# Mutating a minibinder against a Fibrobacter pyrophosphokinase

The target is 2-amino-4-hydroxy-6-hydroxymethyldihydropteridine pyrophosphokinase from Fibrobacter sp., an enzyme of folate biosynthesis. The site is an exposed strand and the loops and helices around it.

Target sequence: MESVVLSLGSNLGDQCIYISRMEEALFSVLKGILRKSDLLRTEPVGVECQPWFINRVISGSFEGTAQQLLECTKEIEKKLGRDNKKQMVPRTADIDILLFGGQIINTSELVIPHPRILFRRFCLEGMNQIVPDWLIPGTGMSVSEHYRQMGPQIRAQKIFHFHEKGSDYRDGRP

Starting 68-residue minibinder: MVTFSEADKEVEKYFNKRYPNGKKISATLRKKGHFYIAEVYLKDEKGSKRIELLFDERTRKFKEKELK

Here is the predicted structure of the unmutated complex.
């Protein structure tokens, strides 16, 4: 059994609903306590004129290989695309494997650590919240060290934290 | 003040004490303000249920609520 880190993303349709559906599907795939970062509203990187994303980083445990986890994530993405009645929704669910234990994998189908893990501010922000002490394989540095050292281009990526609607939590408000 | 790793351990301690014969089927952990919020689906000799554990990082105290 390995500890794993995934990112969830959606930039079309009811984005918070699709994030929630991905999480629910992952409850049956992952074991242990699933840690969830804040929801993050993020601007698209490297692609002009696309809608903003909602992202979340999660961690959990998986019994199986990284390839088996990849197959699980692809199946979830496919099912969420099929369950959508809107024409725009085929791009509503993205699940990326960021880390799989301490493994370094570099095949045509799967690269771990994820190739963009250090180049997406939301990955570093989300991982820093939930797994700051994780050593990123091949770098000799922890998530928190990478977060502190992110360069000006990565730091300039716009990102906003937020929480689910309808929370019954009350904190110090008048 | 309390990290996710520390909160994970506190949730495990609380659960094992409160439900010594219970098995966690699934659980999530997130943070909102000064609270860690765990949602746990568990099974014991009485059946299955869902609970919410609210852990205040400032007092280190839990509140428990049964969910539908």
């Amino acid at each position: 059994m390995e500890s794993v880190v995934l990112s969830l993303g959606s930039n079309l349709g009811d984005q918070c609903i699709y994030i929630s559906r991905m999480e629910e599907a992952l409850f049956s795939v992952l074991k242990g306590i699933l840690r969830k970062s804040d929801l993050l509203r993020t601007e698209p990187v490297g692609v002009e004129c696309q809608p903003w994303f909602i992202n979340r980083v999660i961690s959990g445990s998986f019994e199986g290989t990284a390839q088996q986890l990849l197959e699980c994530t692809k199946e979830i993405e496919k099912k969420l695309g099929r369950d959508n009645k809107k024409q725009m929704v085929p791009r509503t669910a993205d699940i990326d494997i960021l880390l799989f234990g301490g493994q370094i994998i570099n095949t045509s189908e799967l690269v771990i650590p994820h190739p963009r893990i250090l180049f997406r501010r939301f990955c570093l922000e989300g991982m820093n919240q939930i797994v700051p002490d994780w050593l990123i394989p091949g770098t000799g540095m922890s998530v928190s060290e990478h977060y502190r050292q992110m360069g000006p281009q990565i730091r300039a990526q716009k990102i906003f934290h937020f929480h689910e609607k309808g929370s019954d939590y009350r904190d110090g408000r008048p | 003040m309390v990290t996710f790793s520390e909160a994970d351990k506190e949730v495990e301690k609380y659960f094992n004490k409160r439900y010594p014969n219970g098995k966690k089927i699934s659980a999530t952990l997130r943070k909102k303000g000064h609270f860690y919020i765990a949602e746990v689906y568990l099974k014991d000799e009485k059946g299955s249920k869902r609970i919410e554990l609210l852990f205040d990082e400032r007092t280190r105290k839990f509140k428990e609520k049964e969910l539908k």

Every structure and effect described here is a computed prediction, not a measurement.

At the start, Ala27 and Leu29 in the binder's first strand form backbone hydrogen bonds with the target strand at Leu34 and Lys36. On the binder's first helix, Phe4 rests against target Arg35, Gln129 and Ile130, and Asp8 forms a salt bridge with Arg35. Each mutant is compared with its parent, the best design so far.

## 1. S5W+L29Y

S5W+L29Y is predicted to bind much worse than the starting design. In the parent, binder Ser5 only grazes target Arg35, while Leu29 pairs with the target strand and touches its Ile33. The mutant cannot be placed reliably. Crowding by the larger rings is plausible, but either mutation could be responsible.

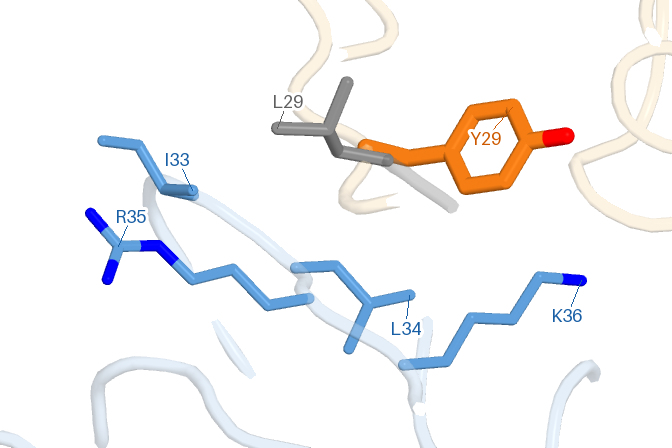
L29Y, with the old side chain in gray, the new one in orange and target Ile33 through Lys36 in blue. Dashes in these pictures mark polar contacts in a single prediction; the text counts only contacts that most of the models share.

## 2. A27F+R30A

A27F+R30A is expected to reduce affinity sharply. The binder adopts a different pose, with the backbone at position 27 bonding to target Asp38 instead of Leu34. Binder Arg30 had a salt bridge to target Glu164, whereas Ala30 simply touches target Arg35. A phenyl ring may not fit where alanine met target Ile33, though the lost charge could also matter.

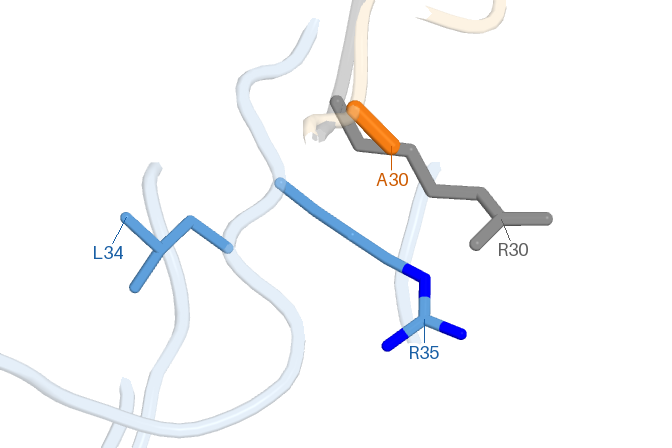
R30A near target Leu34 and Arg35, with the old binder superimposed on the new pose.

## 3. S26G+K32L

S26G+K32L is predicted to bind better and becomes the parent. Both positions are in the first strand. Gly26, like the serine, hardly reaches target Phe27, and Leu32 keeps the lysine's contacts with target His163 and Tyr169. Leucine may suit those rings better than a charged side chain does. Binder Tyr41 also gains contact with Phe27, so the benefit has several possible sources.

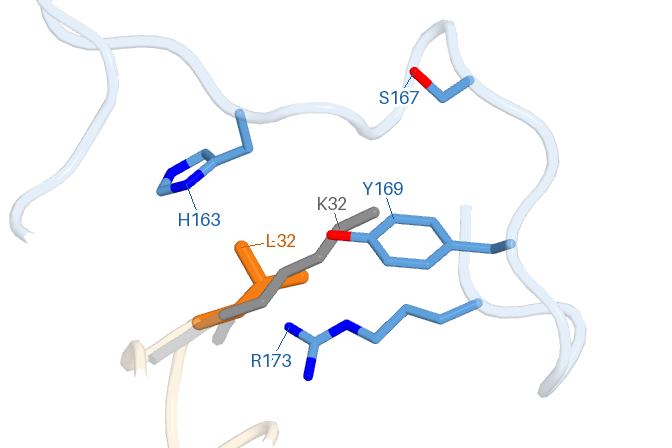
K32L among target His163, Ser167, Tyr169 and Arg173.

## 4. F4H+L29H

F4H+L29H is expected to hurt badly. The parent's Phe4 lies against target Arg35, Gln129 and Ile130, and its Leu29 sits within the strand pairing. No dependable pose emerges for the mutant. Histidine is more polar than either residue it replaces, which may be costly at one or both sites.

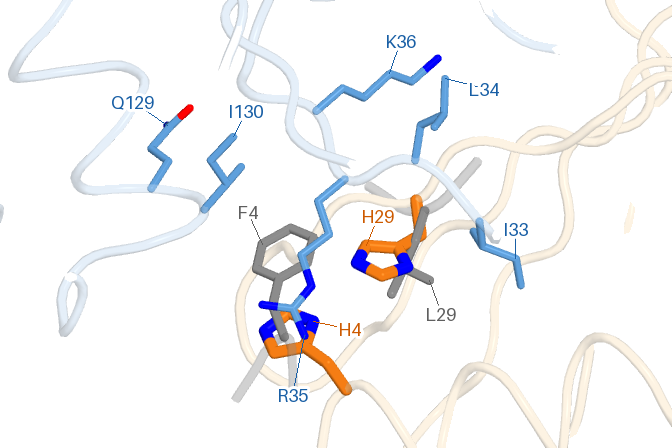
L29H and F4H beside target Ile33 through Lys36, Gln129 and Ile130.

## 5. F4H+R30D

Much worse binding is predicted for F4H+R30D, and its placement is uncertain. Binder Arg30 sits near the like charges of target Lys36 and Arg56, so an acid might look attractive there. However, aspartate would give up the salt bridge to target Glu164 and could repel it. The accompanying loss of Phe4 prevents a verdict on the charge reversal alone.

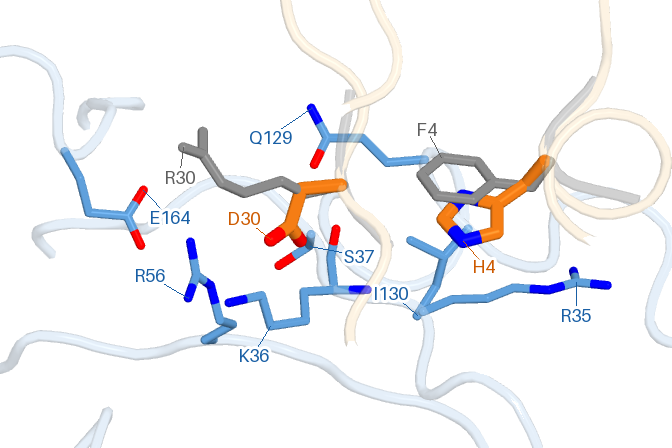
R30D and F4H overlaid on the parent's pose, near target Arg35, Lys36, Arg56, Ile130 and Glu164.

## 6. F4L+T28W+K68Q

F4L+T28W+K68Q is predicted to bind far worse. Binder Thr28 touched target Phe27 and Lys36, and Trp28 additionally reaches Glu23, Leu34, Arg35 and Ile58. The pose shifts: binder Glu39 gains a salt bridge to Lys36, but Leu4 lacks the contact with target Gln129 and Leu32 leaves target Tyr169. Position 68, at the binder's tail, makes no lasting contact either way. The tryptophan's wider reach may come at the expense of the overall fit.

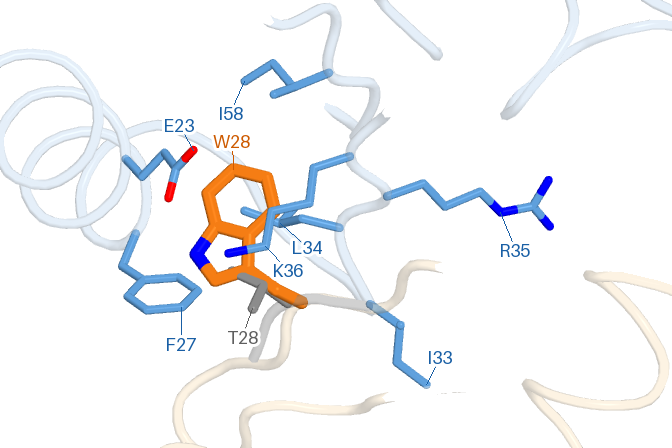
T28W with target Glu23, Phe27, Ile33 through Lys36, and Ile58.

## 7. F4Y+E12S+L29M

Reduced affinity is expected from F4Y+E12S+L29M. Met29 preserves the backbone pairing, but Tyr4 loses target Gln129 and the short Ser12 scarcely reaches target Ile33, which the glutamate touched. Binder Arg30 and Leu32 also lose target Glu164 and His163, respectively. New contacts with target Lys36 and Glu24 apparently do not compensate.

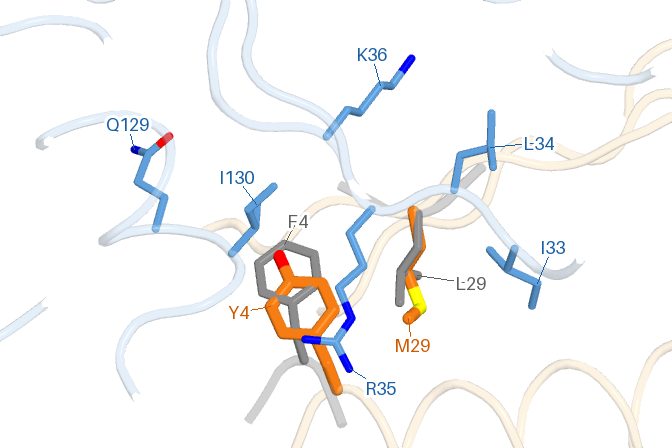
F4Y and L29M alongside target Ile33 through Lys36, Gln129 and Ile130.

## 8. L29Y+Y41W

L29Y+Y41W is expected to hurt severely, and it yields no trustworthy pose. In the parent, Leu29 pairs with the target strand and Tyr41, on the second strand, leans on target Phe27. Both mutants containing Tyr29 fare badly, which suggests that a ring fits poorly there, although neither tests it alone.

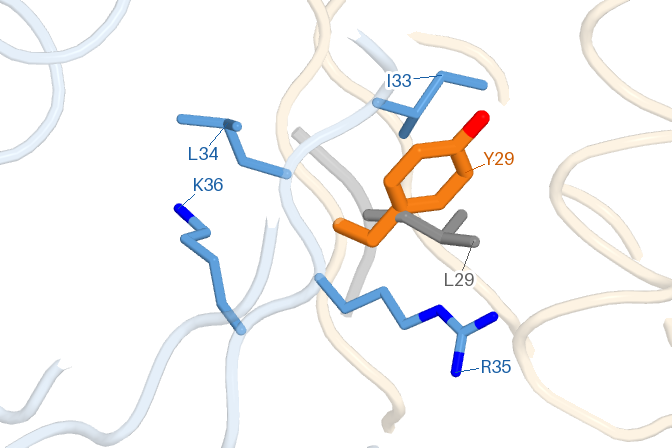
L29Y overlaid on the parent's pose, next to target Ile33 through Lys36.

## 9. A27F+Y41I

The A27F+Y41I mutant is predicted to bind much worse. The parent's Ala27 tucks against target Ile33 while its Tyr41 meets target Phe27. The new contacts are too uncertain to interpret. Together with mutant 2, this hints that the strand pairing leaves little room at binder position 27.

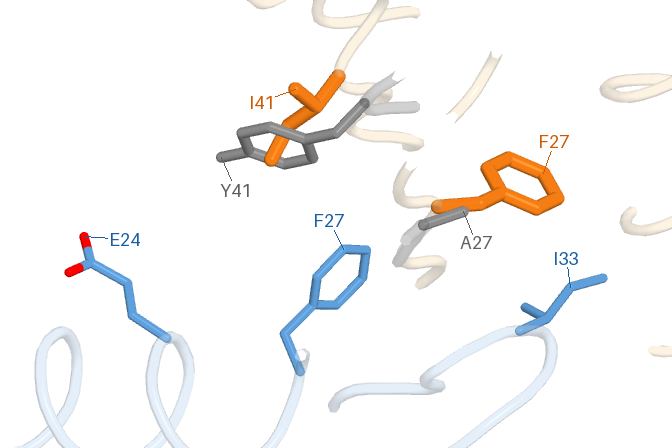
A27F and Y41I with target Glu24, Phe27 and Ile33.

## 10. F4S+E12L

F4S+E12L is expected to reduce affinity. Of the phenylalanine's target partners, Ser4 keeps Arg35 but loses Gln129 and Ile130. Leu12 touches target Ile33, as the glutamate did. The binder's first strand picks up contacts with target Arg35, Lys36 and His163, but the missing aromatic packing probably outweighs them.

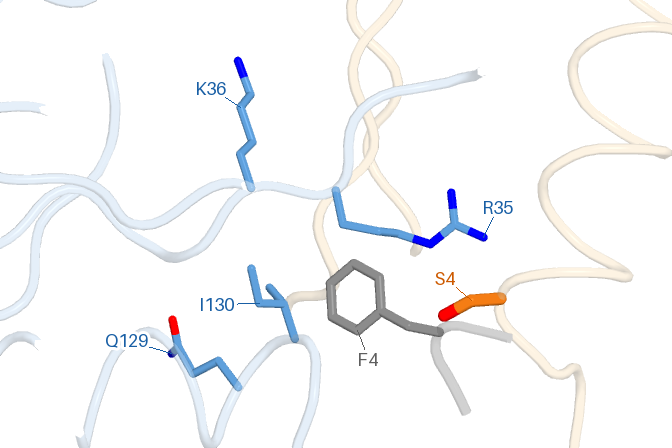
F4S facing target Arg35, Lys36, Gln129 and Ile130.

## 11. F4A+R30V

For F4A+R30V, predicted binding is far worse, with no well-defined pose. Alanine removes the ring that lay against target Arg35, Gln129 and Ile130, and valine cannot form the arginine's salt bridge to target Glu164. Weakening the helix and strand contacts together may leave too little to position the binder.

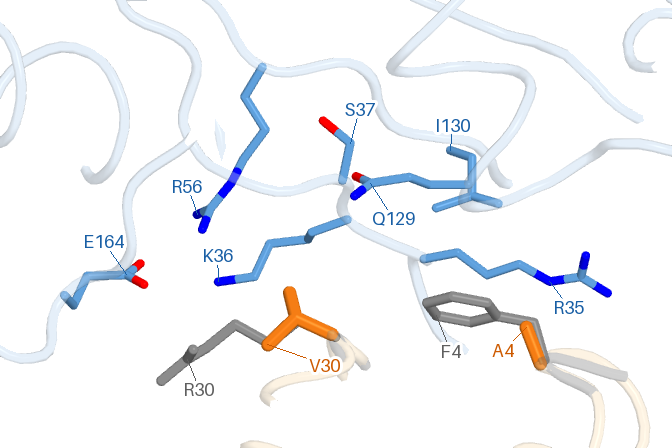
R30V and F4A overlaid on the parent's pose, near target Arg35, Lys36, Gln129, Ile130 and Glu164.

## 12. D8E+Y41L

D8E+Y41L is expected to enhance affinity, and both mutations carry forward. Glu8 retains the salt bridge to target Arg35 and the contact with Ile33, and now also packs against Arg35, plausibly thanks to its extra methylene. Leu41 gives up steady contact with target Phe27, while binder Arg50 gains a salt bridge to target Glu24. Either region could supply the benefit.

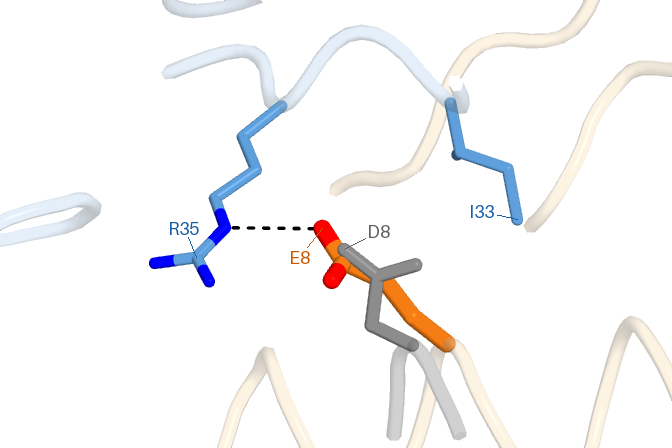
D8E beside target Ile33 and Arg35.

## 13. E8F+I37V

Against this new parent, E8F+I37V is predicted to bind far worse and cannot be positioned with confidence. Phenylalanine cannot replace the charge pairing of binder Glu8 with target Arg35. Valine also shortens a second-strand side chain that touched target Tyr169. The first change is chemically more drastic, but their effects are not separated.

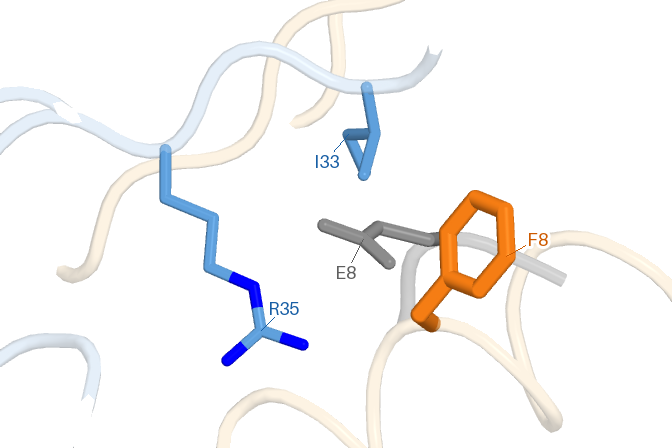
E8F next to target Ile33 and Arg35.

## 14. R30W+L41N+K65R

A large reduction in affinity is expected for R30W+L41N+K65R. Trp30 still lies against target Lys36 but has no salt bridge to Glu164. Asn41 gains contact with target Phe27, and Arg65, like the lysine, has no steady partner. The bridge from binder Arg50 to target Glu24 also disappears, making lost charge pairing a reasonable explanation.

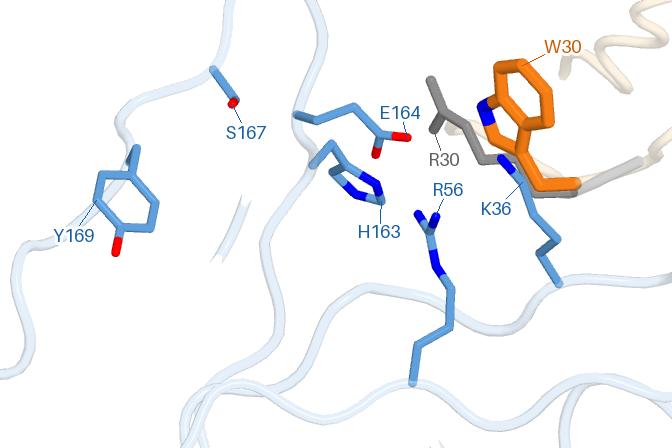
R30W among target Lys36, Arg56, His163, Glu164, Ser167 and Tyr169.

## 15. E8V+E52H

E8V+E52H is predicted to bind worse. Val8 keeps target Ile33 but loses both the packing and the salt bridge with Arg35. On the binder's third strand, Glu52 had a hydrogen bond to target Ser167, whereas His52 merely brushes Asp168. Both mutations remove polar interactions, and either could account for the decline.

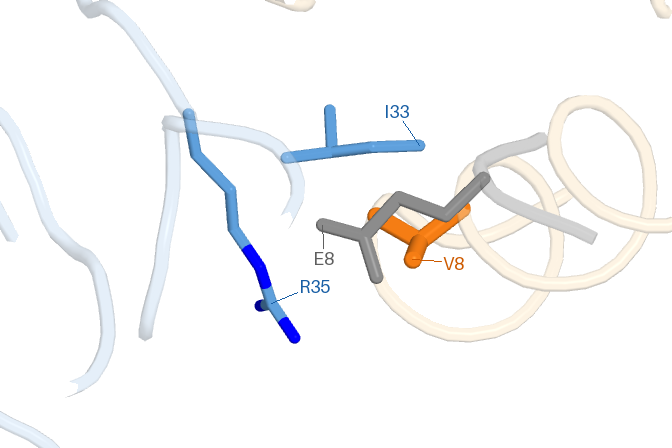
E8V with target Ile33 and Arg35.

## 16. F4W+E8Q+K65R

F4W+E8Q+K65R is expected to help, and it becomes the parent. Where Phe4 was touching target Arg35 and Ile130, Trp4 also reaches Gln129 and hydrogen-bonds to its backbone, presumably through the indole NH. Gln8 trades the salt bridge for hydrogen bonds to target Arg35 and the Ile33 backbone, while still packing against both.

On the fourth strand, Arg65 gains hydrogen bonds to target Tyr169 and the Gly166 backbone, and rests against Tyr169. It made no such contacts in mutant 14, so its role seems to depend on context. All three mutations add interactions, and none can take sole credit.

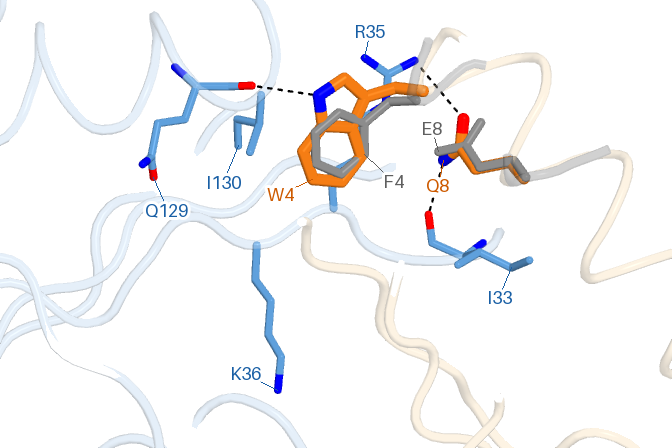
F4W and E8Q against target Ile33, Arg35, Lys36, Gln129 and Ile130.

## 17. T28D+K63H

T28D+K63H is predicted to bind much worse. Asp28 replaces the threonine's hydrogen bond to target Lys36 with a salt bridge, keeps Phe27 and adds Leu34. His63 touches target Pro174, where the lysine only skimmed Asp171 and Gly172. Meanwhile, target Ile33 loses its backbone hydrogen bond from binder Gln8 and its packing with Ala27. Those losses, or the cost of burying a charge beside Phe27, may outweigh the new bridge.

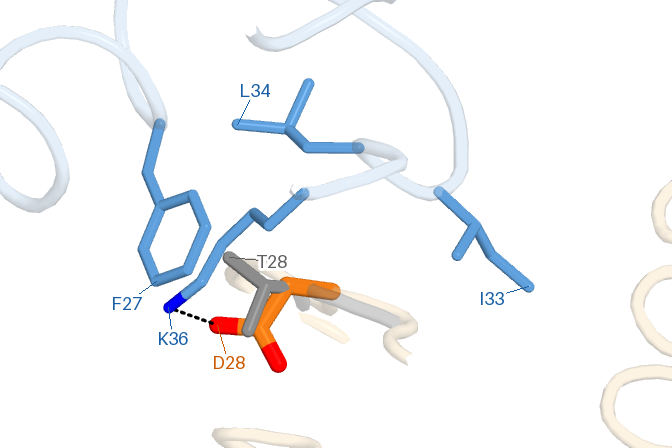
T28D near target Phe27, Ile33, Leu34 and Lys36.

## The final design

The best design is mutant 16, which carries F4W+D8Q+S26G+K32L+Y41L+K65R relative to the start. It is predicted to bind far better than the starting design, and its interface is modelled with confidence.

Final sequence: MVTWSEAQKEVEKYFNKRYPNGKKIGATLRKLGHFYIAEVLLKDEKGSKRIELLFDERTRKFKERELK

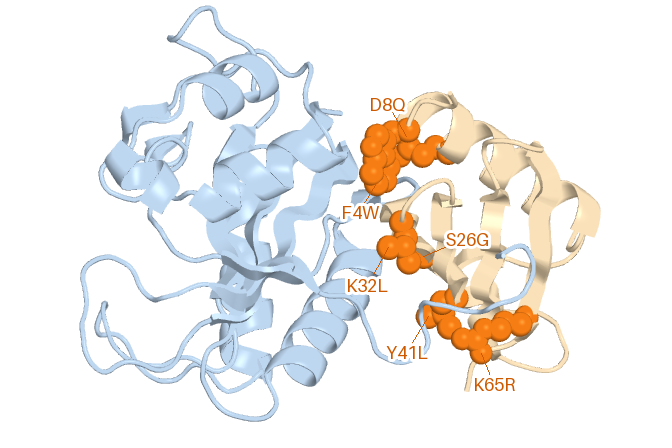
The final complex, with the target in pale blue, the binder in pale orange and side chains that differ from the start as orange spheres.

## What this target wants from a binder

The predictions favor backbone pairing of binder positions 27 and 29 with target Leu34 and Lys36, using a small Ala27, a neutral Thr28 and an aliphatic Leu29. On the helix, they favor a large aromatic at position 4, with tryptophan both packing and hydrogen-bonding at target Gln129. Position 8 appears to suit a long polar side chain that engages target Ile33 and Arg35, and it need not be charged.

Around this core, the favored design pairs Arg30 with target Glu164, Arg50 with target Glu24, and Arg65 with target Gly166 and Tyr169. Leu32 covers target His163, and in the final model Leu41 touches target Phe27.

The predictions argue against rings at binder positions 27 to 29, an acid at 28, small residues at 4, hydrophobic residues at 8 and replacing Arg30. Every mutant combines mutations, so these preferences remain inferences. An added contact or salt bridge is best judged alongside whatever the rest of the interface loses.